# Designing a minibinder for a Desulfosarcina response regulator

The target, a response regulator from Desulfosarcina: MKNKVTLKGKTILAVDDEPDILESIQDVLEGCHVDTAQDYGSAMELLDAKPYDLAVLDIMGVQGYDLLKTAKAKNIRTVMLTSHALSPDNFAKSMDGGADAYLPKNKLAELNVFLEDVLNDDRQKPGVLGMWFDRVKGYYEKKFGPGWLDEYKGSWH

The starting binder, 89 residues long: PSKRELRKEIFDYISLELLKLFDEAVAKGDDQTADAFISAFFEIMIEAVYNPEEMERHLMKNAEKITDPEIKEKLERLIEELRELKKLL

Predicted structure:
């Protein structure tokens, strides 16, 4: 029987500019210490003030890539929230930033399960997501050069 | 294994098999087919994470974009494998 790390007592930062999303996150993560922020500035103040075990970041609306980079620099495991409005360039930026998982906002009821998976997926192997990103990055760098991500903003459609 | 664990295992398997087909398209210099697999992966990551019904739908949609008959046949076999794996859920 595996020893499973649970979310109980974990300190989690949730960042989204939609109050209903933050409320849903708090409801799903009962038993955790959840801090919320609705914008980049507030999120950065929290990241500077205290350590977090996990972060849940909106990919679109709160400079999610910059927050992701900060969280990764602090070794905070991160789940990005996605929606149908997400463009390929925004998705590629979050993958380049090293997010640990992605969860569609219409599946927030499963957030606790996704976060437990992130905590318990302590493998040394790159995950499926990382393997895919390395291949796609290599393919586009070969075709378009090492600056391809900045040059193709909004062009993957 | 739990139903959730099985969904995760199915997702990982299908995603890795898609990566092999992407690598084949790249090796053949078939940019249209390679782009179709990138689109399929992106759609799965955005809309179909651990959802095998949505995953199948996106695979079938992108299979229509593939003109290389050998790679298309391999993808169609993978879709059939997904259908069989879904019976375990």
């Amino acid at each position: 029987m595996k020893n499973k790390v649970t979310l109980k007592g974990k300190t989690i930062l949730a960042v989204d500019d939609e109050p209903d999303i933050l409320e849903s996150i708090q409801d799903v993560l009962e038993g955790c210490h959840v801090d919320t922020a609705q914008d980049y500035g507030s999120a950065m103040e929290l990241l500077d003030a205290k350590p977090y075990d996990l972060a849940v970041l909106d990919i679109m609306g709160v400079q999610g890539y910059d927050l992701l980079k900060t969280a990764k620099a602090k070794n905070i495991r991160t789940v990005m929230l996605t929606s149908h409005a997400l463009s390929p360039d925004n998705f590629a930026k979050s993958m380049d930033g090293g997010a640990d998982a992605y969860l569609p906002k219409n599946k927030l009821a499963e957030l606790n399960v996704f976060l437990e998976d992130v905590l318990n997926d302590d493998r040394q192997k790159p995950g499926v997501l990382g393997m895919w990103f390395d291949r796609v990055k290599g393919y586009y760098e070969k075709k378009f050069g090492p600056g391809w991500l900045d040059e193709y903003k909004g062009s993957w459609h | 294994p739990s139903k959730r664990e099985l969904r995760k295992e199915i997702f990982d398997y299908i995603s890795l098999e898609l990566l092999k087909l992407f690598d084949e398209a790249v090796a053949k210099g078939d940019d249209q087919t390679a782009d179709a697999f990138i689109s399929a992966f992106f759609e799965i990551m955005i809309e179909a994470v651990y959802n095998p019904e949505e995953m199948e739908r996106h695979l079938m949609k992108n299979a229509e974009k593939i003109t290389d008959p050998e790679i298309k046949e391999k993808l169609e076999r993978l879709i059939e494998e997904l259908r069989e794996l879904k019976k375990l859920l």

The site is a largely hydrophobic surface with a few charged residues. Binder helix 1 lies along target V128, M131 and W132, and its R4 and D23 form salt bridges with target D117 and R135. Binder helix 2 and the following loop cover target Y139, F91, L86 and F114.

Every structure and outcome here is a computational prediction, and none is a laboratory measurement. Each mutant carries substitutions in the binder and is compared with the baseline, the best design so far.

## 1. L19M

Q: What does methionine do at position 19 of helix 1?

A: L19M leaves predicted binding about the same. Methionine, like leucine, rests against target M131, W132 and R135, so the two hydrophobic side chains seem interchangeable here. The baseline stays.

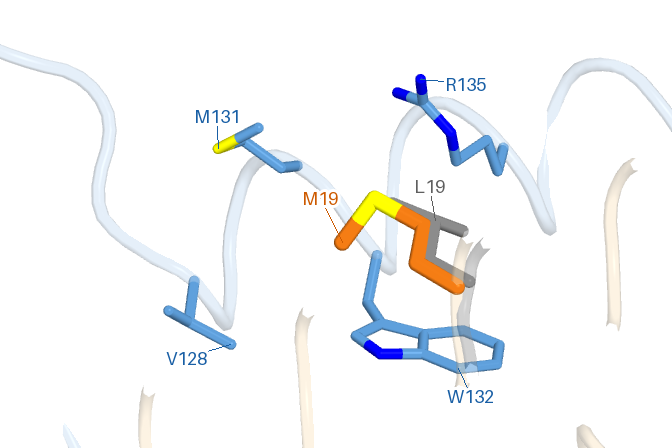
L19M beside target V128, M131, W132 and R135, with the old side chain gray, the new one orange and target residues blue. Each close-up shows one of several predicted models, with close polar atoms joined by dashes; the discussion ignores those that don't recur across predictions.

## 2. Y50F

Q: Does the hydroxyl of binder loop residue Y50 matter?

A: Y50F is level with the baseline by the score. Either ring meets target F114, which suggests that the hydroxyl adds little. Tyrosine remains.

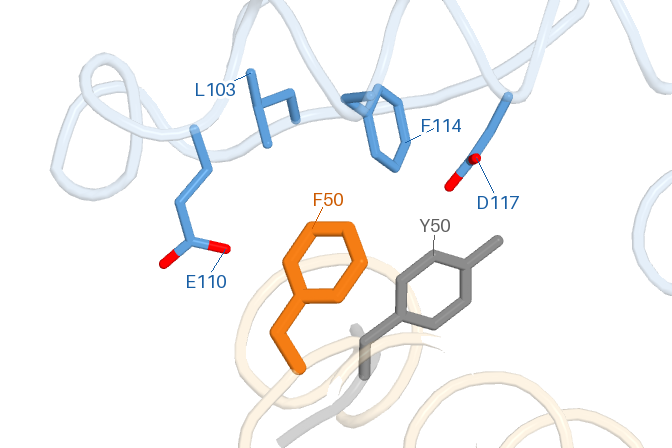
Y50F with target L103, E110, F114 and D117.

## 3. V49I

Q: What follows when the neighboring valine becomes isoleucine?

A: V49I is predicted to make little difference. The longer side chain keeps target F114 and also reaches P104, but the added contact brings no evident benefit, and valine stays.

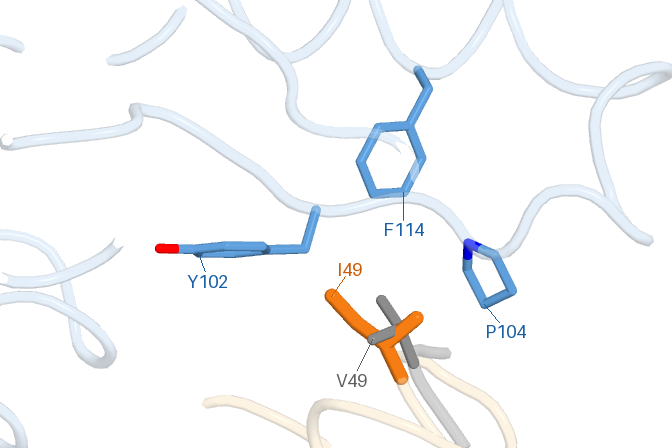
V49I with target Y102, P104 and F114.

## 4. L18I

Q: How does isoleucine fare at position 18 of helix 1?

A: L18I is neutral by the score. Leucine only grazes target W132, whereas isoleucine settles against it. That closer fit apparently counts for little, and the baseline is unchanged.

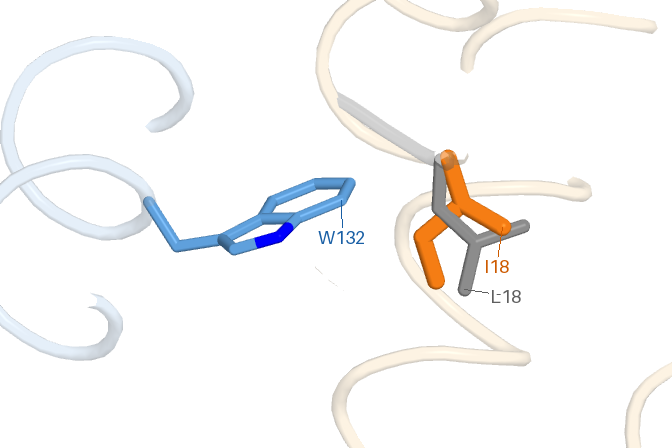
L18I beside target W132.

## 5. L19A and S39K

Q: What happens with alanine at 19 and lysine at 39?

A: Together, L19A and S39K are predicted to improve binding. Alanine gives up target M131 but still touches W132 and R135. On helix 2, lysine reaches target W156 and H157, where serine has no lasting partner. Binder F42 also gains target L86, and binder I46 gains target Y102. Neither substitution can be credited alone, and both enter the baseline.

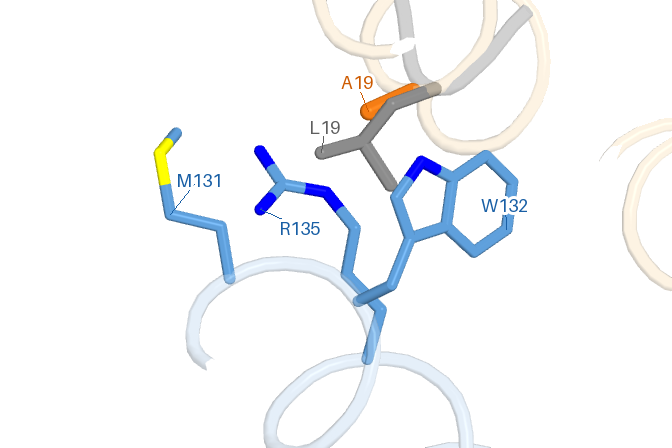
L19A with target M131, W132 and R135.

## 6. R4E and I46W

Q: What comes of glutamate at 4 and tryptophan at 46?

A: The R4E and I46W mutant is far inferior by the score. On helix 1, glutamate loses arginine's contact with target V113 and its salt bridge to D117. On helix 2, tryptophan trades target L86 and Y102 for T82 through A85 and P104, while binder M45 loses target F91. Lost charge pairing, added bulk or both could be responsible. Neither substitution is kept.

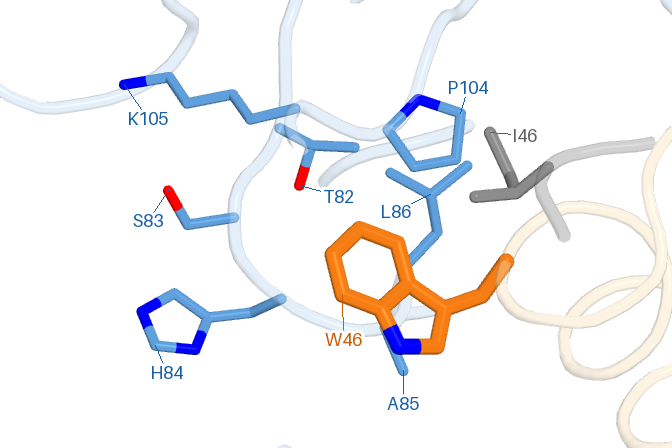
I46W with target T82 through L86, P104 and K105.

## 7. D12E

Q: Does the length of the acidic side chain at 12 matter?

A: D12E is predicted to strengthen binding and joins the baseline. This helix 1 residue touches target V128 either way, but nearby binder K8 gains a salt bridge with target D121. The benefit may therefore be indirect.

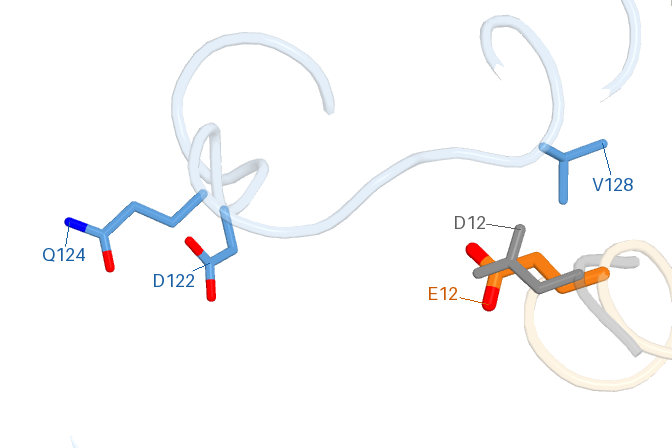
D12E with target D122, Q124 and V128.

## 8. F41M and E47Y

Q: How does helix 2 respond to methionine at 41 and tyrosine at 47?

A: F41M with E47Y is predicted to impair binding severely. Methionine keeps target W132 but loses the ring's contacts with F91 and V128. Tyrosine lies against target P104, replacing a backbone hydrogen bond with K107. The binder shifts, breaking its salt bridges to target D117 and D121, although one forms with D122. The two effects cannot be separated, and both substitutions are dropped.

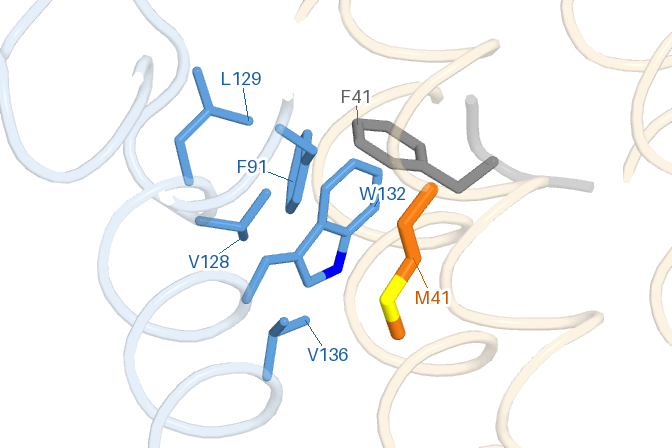
F41M with target F91, V128, L129, W132 and V136.

## 9. F22W and V49I

Q: What does tryptophan at 22 do alongside isoleucine at 49?

A: By the score, F22W with V49I is far inferior, so the baseline stands. On helix 1, tryptophan meets the same target W132, R135 and Y139 as phenylalanine. Isoleucine keeps target F114 but loses K107. Since V49I is neutral on an earlier baseline, suspicion falls on the larger ring, though the contacts do not explain so large a drop.

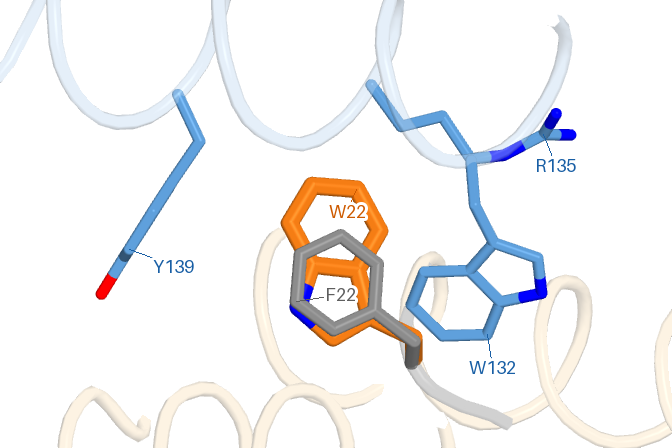
F22W with target W132, R135 and Y139.

## 10. F42L

Q: What if leucine replaces the ring at position 42 of helix 2?

A: F42L is superior by the score and is carried forward. Leucine retains target L86, P88 and F91 while releasing S87 and W156. Binder I38 and K39 also leave target W156, and I38 gains target P88 and Y140. The smaller side chain may let the helix seat better.

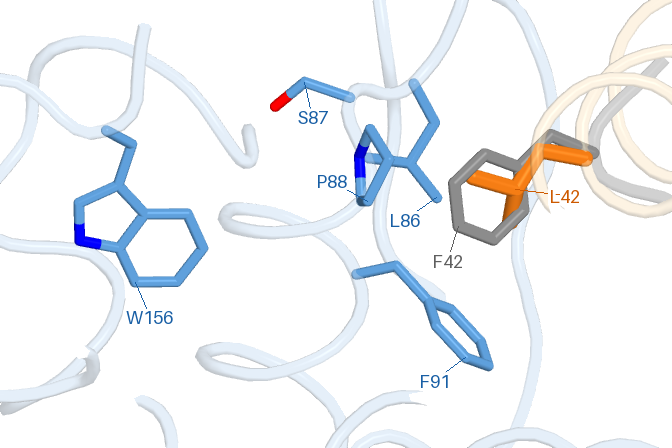
F42L with target L86, S87, P88, F91 and W156.

## 11. R4M and L42F

Q: What results from methionine at 4 and a return to phenylalanine at 42?

A: R4M with L42F is predicted to weaken binding greatly. Methionine still touches target V113 but cannot form a salt bridge with D117, and binder K8 loses target D121. Phenylalanine regains target S87, while binder I38 loses target P88. Undoing F42L probably explains part of the drop, and the lost salt bridges may add to it. The baseline holds.

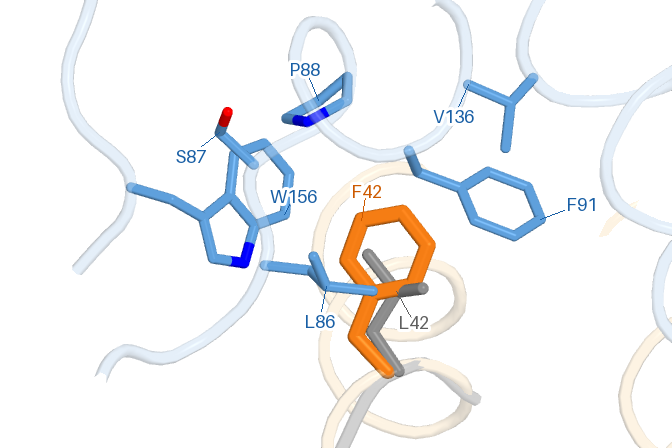
L42F with target L86, S87, P88, F91, V136 and W156.

## 12. A19R

Q: How does arginine compare with alanine at 19?

A: A19R is predicted to impair binding. Arginine keeps target W132 and R135 and adds packing and a backbone hydrogen bond with M131, but it places a positive charge close to R135. Uncharged leucine and methionine behave alike here, and repulsion is a plausible cause, although size may also matter. Alanine stays.

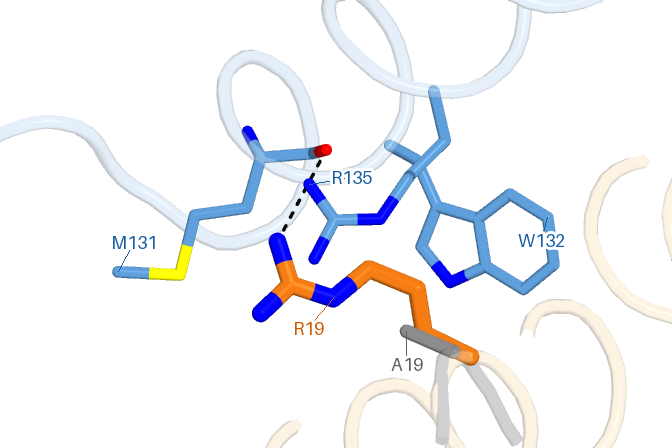
A19R with target M131, W132 and R135.

## 13. F22K

Q: What is the effect of lysine at 22?

A: F22K sharply weakens predicted binding and is discarded. Lysine reaches target W132 and R135 but misses Y139, and other binder residues lose contacts with target V128, L86 and P104. Taken with the tryptophan mutant, this suggests that the spot suits a flat, nonpolar ring of phenylalanine's size.

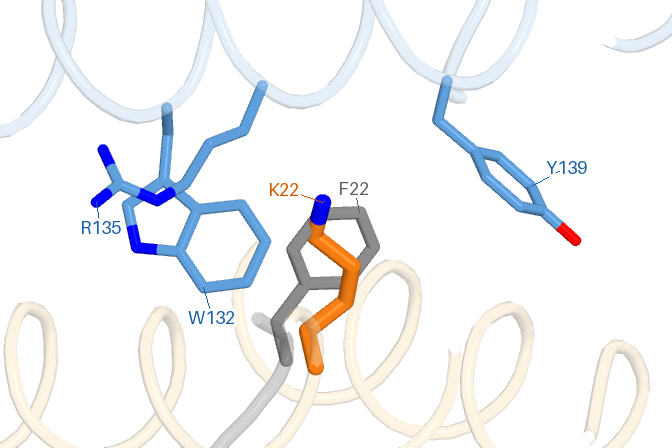
F22K with target W132, R135 and Y139.

## 14. R4E

Q: What does glutamate at 4 do by itself?

A: R4E is inferior by the score, so arginine remains. Contact with target V113 disappears, and the salt bridge to target D117 gives way to two neighboring negative charges, which probably repel. The drop is smaller than in mutant 6, hinting that I46W has its own cost, though the baselines differ.

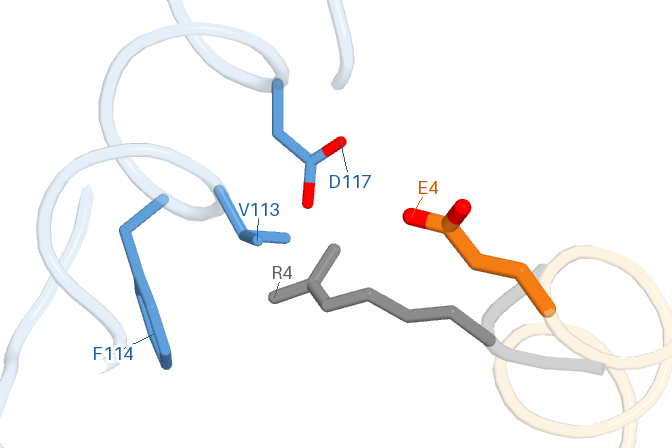
R4E with target V113, F114 and D117.

## 15. I46L

Q: Does the branching of the side chain at 46 matter?

A: I46L leaves predicted binding essentially unchanged. Leucine keeps target L86, Y102 and P104 and adds T82 and A85, while binder V49 loses target P104. Either isomer seems to fit, and isoleucine is retained.

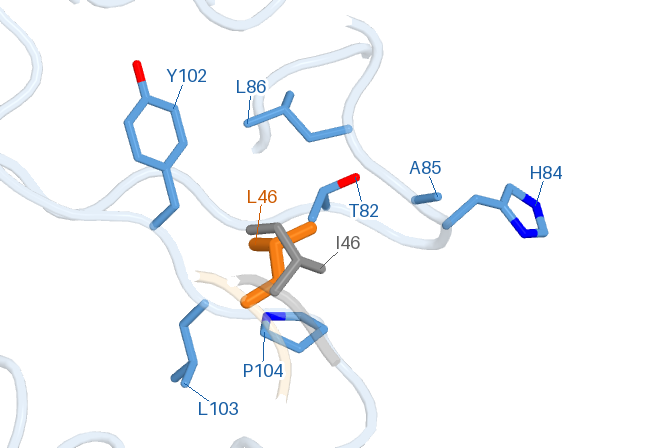
I46L with target T82, A85, L86, Y102 and P104.

## What this target wants

The best design is mutant 10, which carries D12E, L19A, S39K and F42L. It is far superior to the start by the score, and its interface is predicted with confidence.

Its sequence: PSKRELRKEIFEYISLELAKLFDEAVAKGDDQTADAFIKAFLEIMIEAVYNPEEMERHLMKNAEKITDPEIKEKLERLIEELRELKKLL

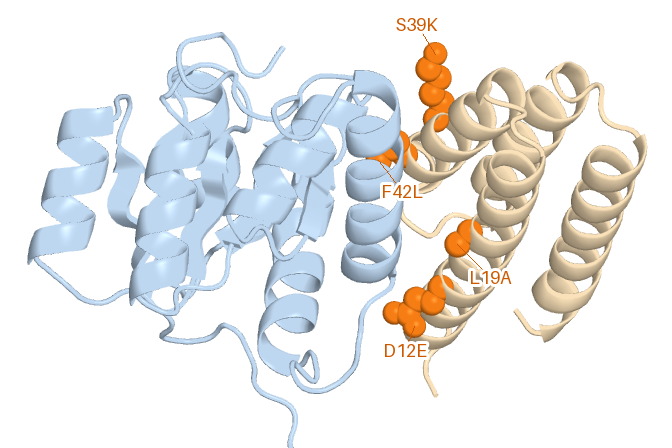
The final complex, with the target pale blue, the binder pale orange and side chains that differ from the start as orange spheres.

The predictions favor a hydrophobic core of well-matched side chains. Binder F22 lies against target W132, R135 and Y139, while binder I38, F41, L42, M45 and I46 cover the surface around target P88, F91 and Y102. In the binder, phenylalanine is favored at 22 and possibly 41, leucine at 42, and isoleucine or leucine at 46.

Around that core, the predictions favor complementary charges: binder R4, K8, D23 and D35 pair with target D117, D121, R135 and K143, respectively. Glutamate is preferred to aspartate at binder position 12, and A19 and K39 are supported as a pair. Conservative substitutions at 18, 49 and 50 change little on their own.

The predictions argue against like charges facing target D117 or R135, and against lysine at binder position 22. Tryptophan at 22 or 46, and F41M with E47Y, also look unfavorable, though that evidence comes only from double mutants.